Mutating a minibinder against cytochrome c class II

The target was cytochrome c class II from Ectothiorhodospiraceae.

Target sequence: MKTTARALIAGLALTLAAGTAWAVEADDAIEYRKAVFQVFKWNMGPMGAMAQGDRPFDREVLAKHAEQMARTADLPWQGYVDGSDLGDTASKPEVWTNRARFDELARNFEAQAARLLEVVNSDAGEREIRMEIGRLGQACRTCHDDFRISRR

Starting minibinder sequence: MSLLERLDNAETFEERFEVIKEIYVEMIEEIYELARENPGDDDIDDLLHDIKMFGIYVKYGNPEEFDDETQDMIADIARDLARRLERLMR

Predicted complex (target, then binder):
């Protein structure tokens, strides 16, 4: 086959590779932030149960969850790249169209996670720790209400 | 007079917090009934979870320790949850 036919095949392959790389980046970003939110769920569940009185209060176990939450609290936001509003995601378009509000709630969540860890490591009693878990739970809820599509 | 009207009309935080406790008790009783009658309903399960998390303030809170910002936050959460519950019951 002549040089022209090979050039067309190479051009098509390059176009497909570029499109594939773009789709993989957005899909990878979606999978990344979903994984980070599983880490949050893993730690928030036990802390919430203890704070609600559904599980015996165990300060040592709670401190481990609070530390993991604080260390990971800033991780998901880098996964909200342009173009990742499409695909296997529960994110509302408002994450990108009202980004200032999204970022404000993200910083509030980070601050509440850090505050909980500070309180857990202080001389605070169980009541104060329960209150801070409640504040962290409210930060989670506020972001979900504004920016997560909720349906099964 | 509704509990939400009583909440709005309370003059002191102690009065507000007593109304907030009444709102919580009514909400938790009603949402457990709804959840039992409607197993697997995501909207009901989500509201049950949110009411239980709110219950932390009622069950373990000390109103003498809440600053004005915290008091307003707790009242706002109670209003929001009560309105969500009312919508689910219709």
């Amino acid at each position: 086959m002549k040089t022209t036919a090979r050039a067309l095949i190479a051009g098509l392959a390059l176009t497909l590779a570029a499109g594939t790389a773009w789709a993989v980046e957005a899909d990878d970003a979606i999978e990344y932030r979903k994984a980070v939110f599983q880490v949050f769920k893993w730690n928030m569940g036990p802390m919430g149960a203890m704070a609600q009185g559904d599980r015996p209060f165990d300060r040592e176990v709670l401190a481990k969850h609070a530390e993991q939450m604080a260390r990971t609290a800033d991780l998901p936001w880098q996964g909200y790249v342009d173009g990742s509003d499409l695909g296997d995601t529960a994110s509302k378009p408002e994450v990108w169209t009202n980004r200032a509000r999204f970022d404000e709630l993200a910083r509030n969540f980070e601050a509440q996670a850090a505050r909980l860890l500070e309180v857990v490591n202080s001389d605070a009693g169980e009541r104060e720790i329960r209150m801070e878990i409640g504040r962290l739970g409210q930060a989670c809820r506020t972001c979900h209400d504004d920016f997560r599509i909720s349906r099964r | 007079m509704s509990l939400l009207e009583r909440l709005d009309n309370a003059e002191t935080f102690e009065e507000r917090f007593e109304v907030i406790k009444e709102i919580y008790v009514e909400m938790i009783e009603e949402i457990y009934e709804l959840a039992r009658e409607n197993p697997g309903d995501d909207d009901i399960d989500d509201l049950l979870h949110d009411i239980k998390m709110f219950g932390i303030y009622v069950k373990y809170g000390n109103p003498e320790e809440f600053d004005d910002e915290t008091q307003d936050m707790i009242a706002d959460i109670a209003r929001d949850l009560a309105r969500r519950l009312e919508r689910l019951m219709r």

All structures and binding effects described here came from computation, not from measurement.

The first variant, p.Ile56Gln, scored far below the starting design, which remained the running best. Ile56, in helix 3 of the binder, had rested against the target's Ala51, Gln52 and Arg130, whereas the glutamine variant could not be placed on the target with confidence. A likely reason is that the alanine and the carbon stretches of the two longer side chains offered a nonpolar surface, where an amide would lose water without gaining good partners.

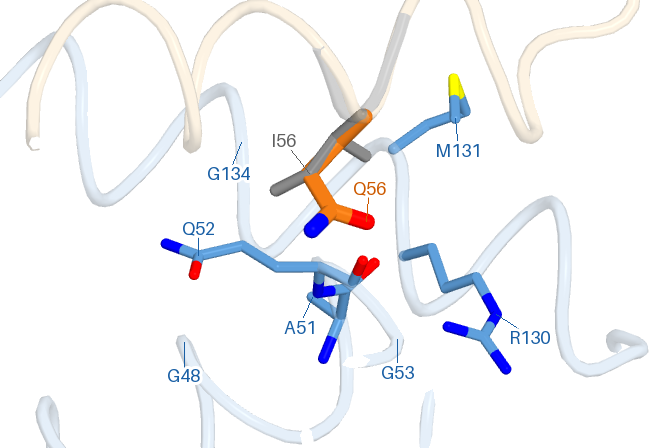
Close-up of p.Ile56Gln laid onto the earlier design's pose, with the old side chain gray, the new one orange and target residues, including Ala51, Gln52 and Arg130, blue. Only one of the repeated predictions is pictured each time, with dashes for its possible hydrogen bonds; only those that persist from model to model count as bonds in the text.

The mutation p.Ile77Ala, in helix 4, scored above the starting design and became the running best. Isoleucine had leaned on the target's Gln138, which alanine only grazed. Meanwhile the binder's Met73 gained contact with Gln138, and its Asp43 with the target's Arg152. Trimming a bulky, branched side chain may have let the rest of the binder settle more comfortably.

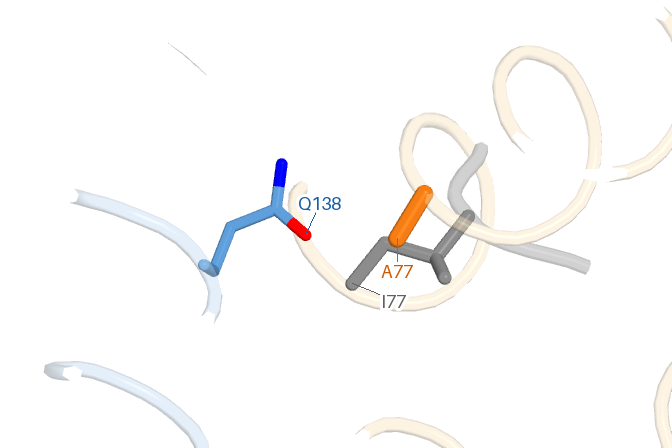
The p.Ile77Ala site beside the target's Gln138.

Combining p.Ala75Val with p.Met89Leu left the design about as likely to bind, by the model, and neither mutation was kept. Both positions lay in helix 4 and had no lasting contact with the target before or after, so these swaps between nonpolar residues had little obvious way to affect the interface.

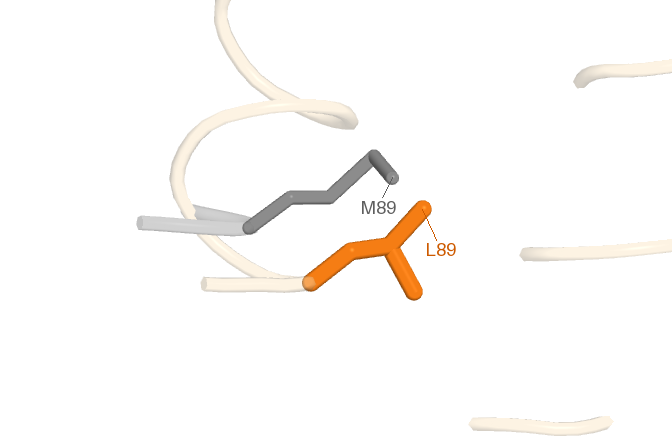
The p.Met89Leu site, with no target residue near enough to draw.

With p.Asp43Gln and p.Lys59His, both in helix 3, the design scored far below the running best. Asp43 had lain against the target's Arg151 and Arg152 and hydrogen bonded to their backbone; glutamine kept only the packing against Arg152. His59 lost the lysine's hydrogen bond to the backbone of target Gln52. Elsewhere, the binder's Tyr60 and Leu88 let go of target Gln52 and Arg152, respectively, despite gains at target Met131 and Arg130. Removing an acid beside two arginines was plausibly costly, but this variant could not separate the mutations.

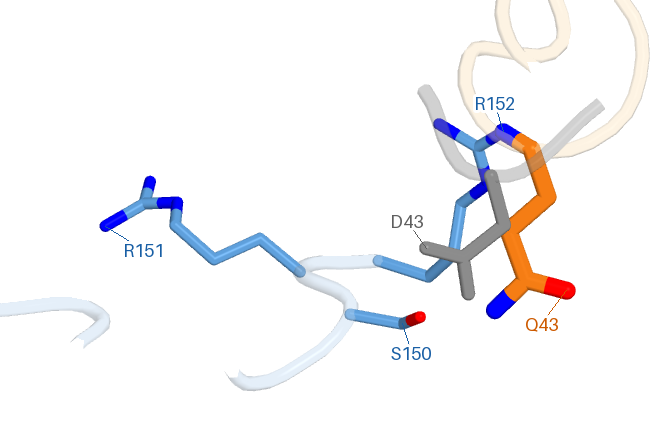
The p.Asp43Gln site with the target's Ser150, Arg151 and Arg152.

The pair p.Asp50Ser and p.Phe66Tyr made the design far less likely to bind, by the model, and was dropped. Asp50 in helix 3 had made both a packing contact and a backbone hydrogen bond with the target's Arg141, which the shorter, uncharged serine hardly reached. In the binder's loop, residue 66 met target Met131 with either ring. The loss at Arg141 was the more visible change, although a penalty for the added hydroxyl could not be excluded.

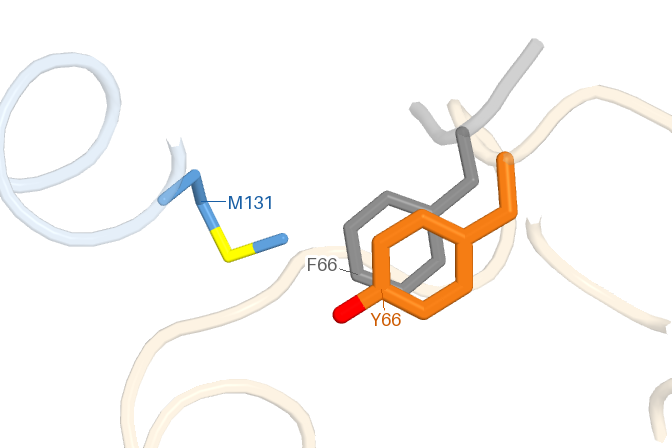
The p.Phe66Tyr site next to the target's Met131.

A variant carrying p.Phe54Leu and p.Tyr60Phe in helix 3 scored above the running best, and both mutations were carried forward. Residue 54 made no consistent target contact in either form. Phe60 kept the tyrosine's contacts with the target's Gln52 and Arg130 and added Gly53. A ring without a hydroxyl may have fitted more closely there, though Leu54 could also have contributed through the binder's own packing.

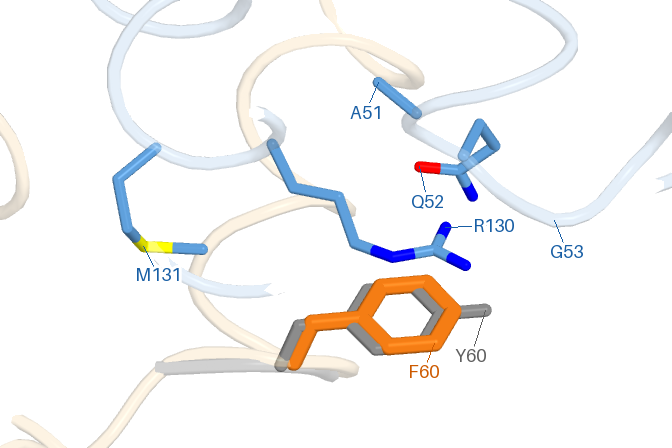
The p.Tyr60Phe site among the target's Gln52, Gly53 and Arg130.

Next, p.Lys59Asp scored level with the running best and was not adopted. The lysine's hydrogen bond to the backbone of target Gln52 disappeared, and aspartate found no regular partner on the target. That bond therefore seemed dispensable. This pointed toward position 43 as the source of the earlier drop with p.Asp43Gln and p.Lys59His, although histidine itself was not tested alone.

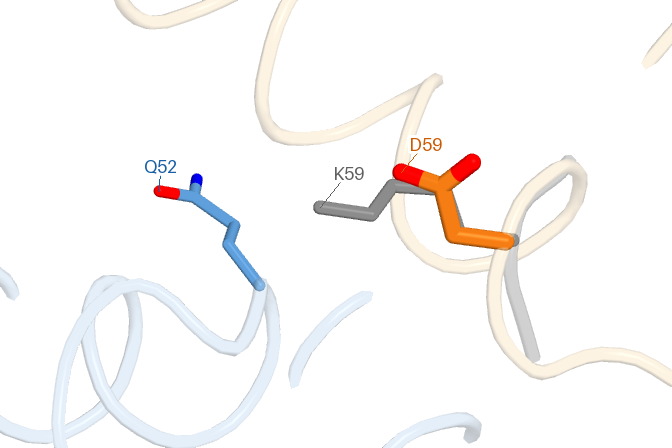
The p.Lys59Asp site near the target's Gln52.

Together, p.Tyr57Phe, p.Asn62Asp and p.Asp80Ser made the design more likely to bind, by the model, and all three entered the running best. In helix 3, Phe57 gave up the tyrosine's hydrogen bonds to the backbone of target Met131 and Arg135, but lay against Arg135 as well as Met131 and Gly134. Loop residue 62 only brushed target Arg127 in either form. In helix 4, Asp80 had formed a salt bridge with target Arg141 while sitting close to another acid, target Asp145; serine replaced both interactions with a hydrogen bond to Asp145. Relief of that repulsion and broader ring packing were both reasonable explanations, and neither was isolated.

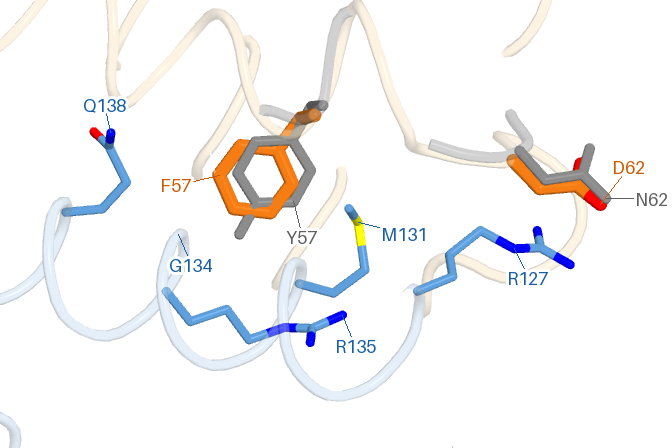
The p.Tyr57Phe and p.Asn62Asp sites with the target's Arg127, Met131, Gly134 and Arg135.

The helix 4 mutation p.Arg84Lys scored about the same as the running best, so arginine stayed. Lysine preserved the salt bridge to the target's Asp145, and the binder's Asp62 made fuller contact with target Arg127. Either positive side chain appeared able to serve the acid.

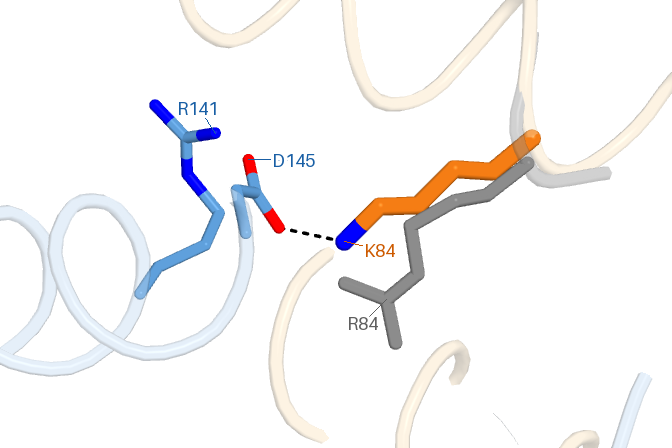
The p.Arg84Lys site with the target's Arg141 and Asp145.

The combination of p.Ile56Glu, p.Phe57Tyr and p.Glu65Asp scored far below the running best. No reliable bound arrangement emerged, so there were no new contacts to read. Previously, Ile56 had covered the target's Ala51, Gln52 and Arg130, Phe57 had covered its Met131, Gly134 and Arg135, and loop residue Glu65 had formed a salt bridge with its Arg127. The resemblance to p.Ile56Gln made a polar residue at 56 the leading suspect, but the restored hydroxyl and the shortened acid may have added to the damage.

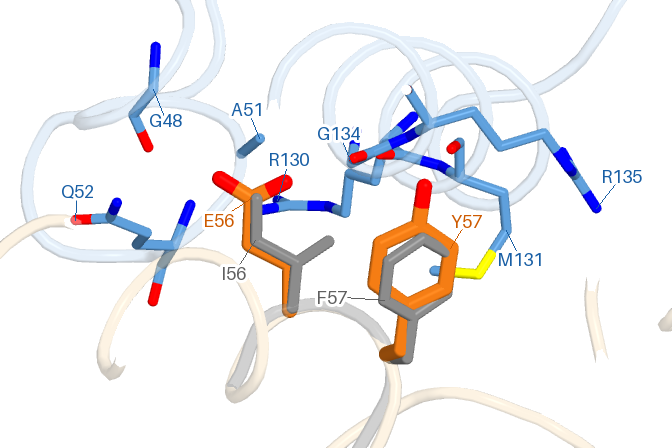
The p.Ile56Glu and p.Phe57Tyr mutations laid onto the earlier design's pose, near the target's Ala51, Gln52, Arg130, Met131 and Arg135.

After p.Ile44Val, the design was about as likely to bind as before, by the model, and the running best was unchanged. This helix 3 residue did not engage the target steadily with either side chain, consistent with the removal of one carbon going unnoticed.

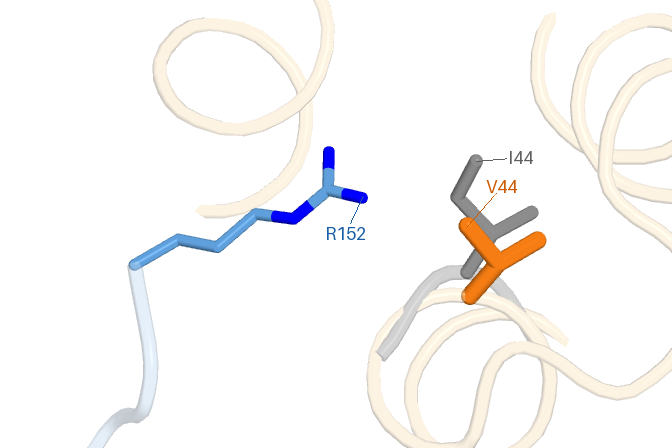
The p.Ile44Val site and the target's Arg152.

On its own, p.Phe57Val scored far below the running best. Valine still met the target's Met131 and Gly134 but no longer Arg135, and the binder's nearby Phe60 came away from target Gln52 and Gly53. New contacts from binder Ile56 to target Gly134 and from binder Ala77 to target Arg141 did not compensate. Glycine leaves a shallow hollow on a helix surface, and a broad ring probably covered the one at Gly134 in a way that small, branched valine could not.

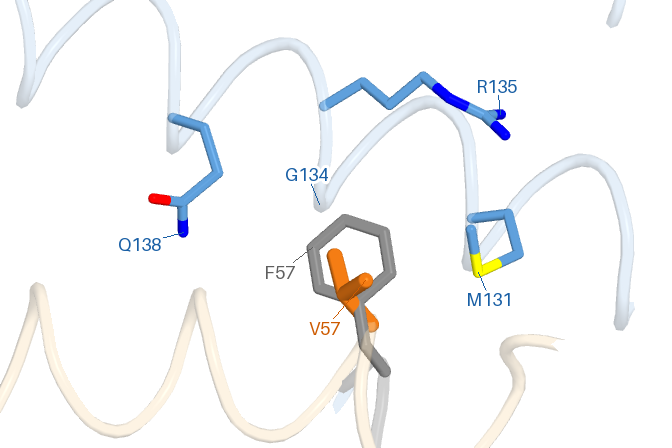
The p.Phe57Val site facing the target's Met131, Gly134, Arg135 and Gln138.

Three mutations in helix 4, p.Met73Thr, p.Ala77Tyr and p.Arg84Asn, left the design far less likely to bind, by the model. Thr73 retained contact with the target's Arg135 and Gln138, and Tyr77 hydrogen bonded to the backbone of target Gly134 and Gln138. Asn84 lost the salt bridge to target Asp145. The binder's Phe66 and Leu81 also parted from target Met131 and Arg141, respectively, although its Asp50 gained a salt bridge to Arg141. Bulk at 77 would fit the earlier preference for alanine over isoleucine as an explanation, but the lost charge at 84 or the shorter residue at 73 could also have mattered.

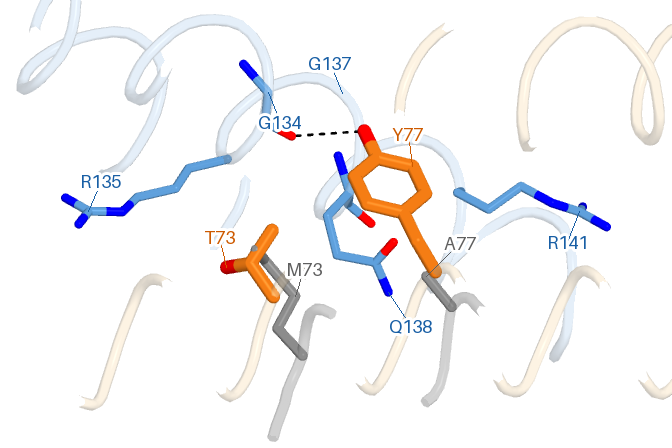
The p.Met73Thr and p.Ala77Tyr sites with the target's Gly134, Arg135, Gln138 and Arg141.

A variant with p.Lys21Glu, p.Ile44Val and p.Arg84Lys scored on a par with the running best and was set aside. Residue 21, in helix 2, had no regular target contact with either charge, and Val44 only skimmed the target's Arg152. Lys84 again paired with target Asp145, and its proximity to the like charge of target Arg141 brought no evident net cost.

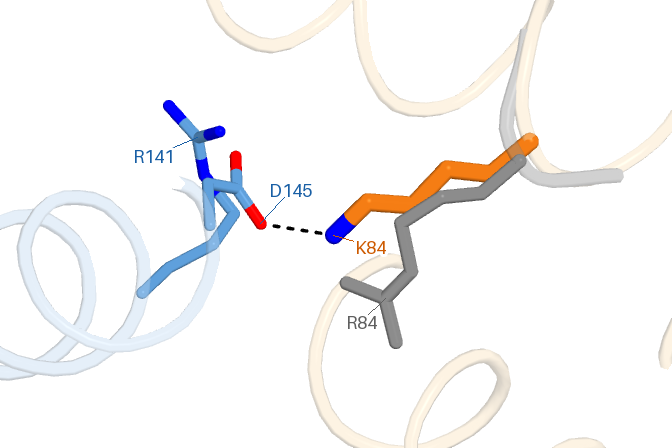
The p.Arg84Lys site in this variant, alongside the target's Arg141 and Asp145.

Introducing p.Glu14Leu made binding neither more nor less likely, by the model, and glutamate was retained. Exchanging an acid for a nonpolar residue is a substantial chemical change, but this helix 2 position had no persistent contact with the target in either design.

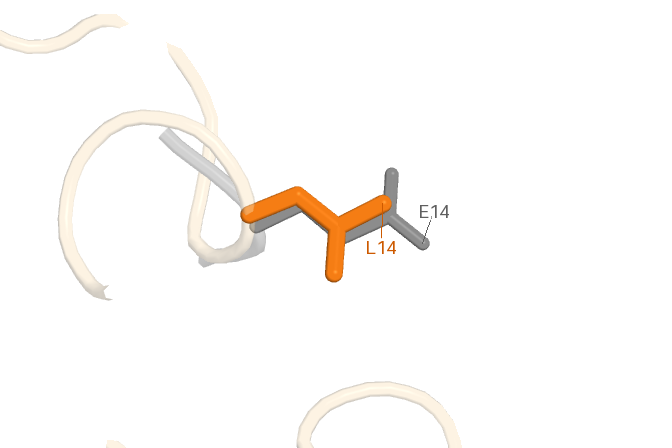
The p.Glu14Leu site, with no target residue within drawing distance.

The set p.Asp46Trp, p.Gly61Trp and p.Ala77Asp scored far below the running best. In helix 3, Trp46 traded a salt bridge with the target's Arg151 for packing against its His144 and Arg148. Trp61, in the loop, scarcely met target Arg127, and the binder's Phe60 lost target Gly53. Asp77 pressed against target Gln138 and Arg141, forming a salt bridge with the latter. The missing charge at 46, the loss of a flexible loop glycine and crowding at 77 were all possible causes; added contacts alone were a poor guide.

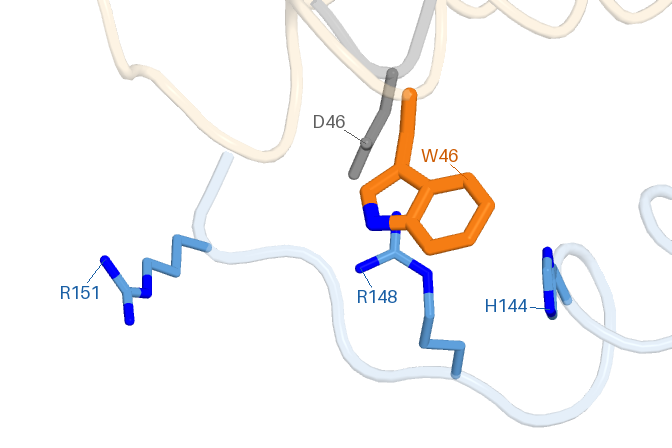
The p.Asp46Trp site with the target's His144, Arg148 and Arg151.

With p.Phe57Ile, the design was less likely to bind than the running best, by the model. Isoleucine held on to the target's Met131 and Gly134 and reached Gln138 in place of Arg135. As with valine, the binder's Phe60 lost target Gln52 and Gly53, here while gaining a backbone hydrogen bond to target Arg127. The milder drop suggested that extra nonpolar bulk recovered part of what the flat ring had provided.

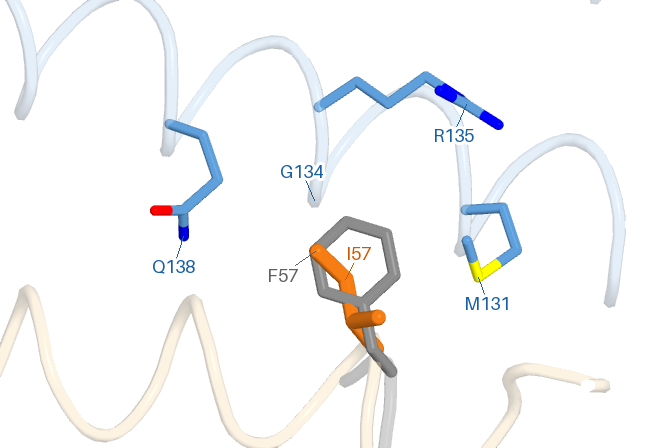
The p.Phe57Ile site against the target's Met131, Gly134, Arg135 and Gln138.

Pairing p.Phe60Met with p.Phe66Trp gave a variant that scored below the running best. Met60 stayed against the target's Arg130 and made a backbone hydrogen bond to its Arg127, but lost Gln52 and Gly53. Trp66 contacted target Met131 as phenylalanine had. Residue 60 had shed the same contacts when valine or isoleucine occupied 57, hinting that they mattered, although the larger ring at 66 may have shared the blame.

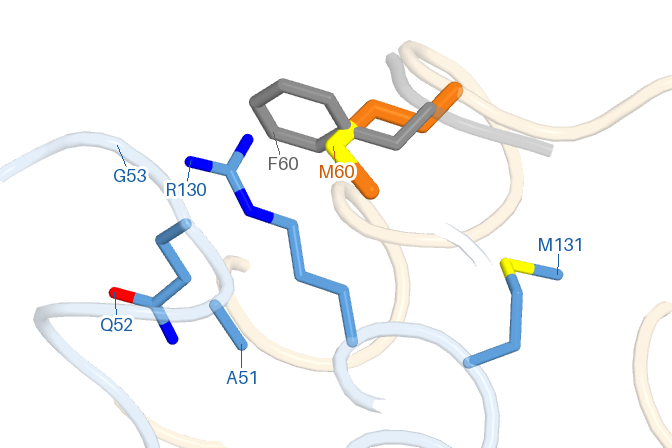
The p.Phe60Met site near the target's Gln52, Gly53 and Arg130.

The best design overall carried p.Phe54Leu, p.Tyr57Phe, p.Tyr60Phe, p.Asn62Asp, p.Ile77Ala and p.Asp80Ser. It scored far above the starting design, and its interface was predicted with confidence.

Final sequence: MSLLERLDNAETFEERFEVIKEIYVEMIEEIYELARENPGDDDIDDLLHDIKMLGIFVKFGDPEEFDDETQDMIADAARSLARRLERLMR

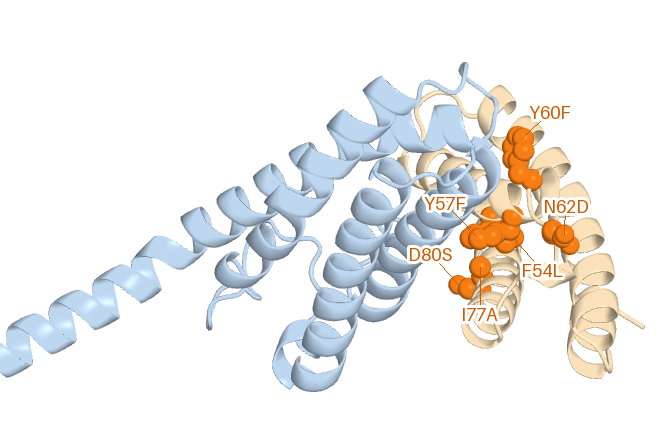
The whole final complex, with the target pale blue, the binder pale orange and side chains that differ from the start as orange spheres.

Against this target, the predictions favored a nonpolar face on binder helix 3. Ile56 sat against the target's Ala51, Gln52 and Arg130, Phe57 lay over its Met131, Gly134 and Arg135, and Phe60 spanned its Gln52, Gly53 and Arg130. Single mutations gave the firmest guidance: keep 56 hydrophobic, and keep a ring at 57 in preference to a branched aliphatic residue. Support for phenylalanine over tyrosine at 57 and 60 came only from combined mutations.

On helix 4, the predictions favored a small residue at 77, opposite the target's Gln138. The best design met target Asp145 with a neutral hydrogen bonding residue at 80 and a positive one at 84, where arginine and lysine served about equally. Around this center, binder acids faced target arginines: Asp41, Asp43 and Asp46 at Arg151 and Arg152, Asp50 and Asp76 at Arg141, and Glu65 at Arg127.

The changes to avoid, by the model, were a polar residue at 56, a smaller one at 57 and bulk at 77. Removing the acids at 43, 46 or 50 also accompanied large drops, though always alongside other mutations. Binder position 59 tolerated a charge reversal, and the mutations tried at 14, 21, 44, 75 and 89 left predicted binding essentially unchanged.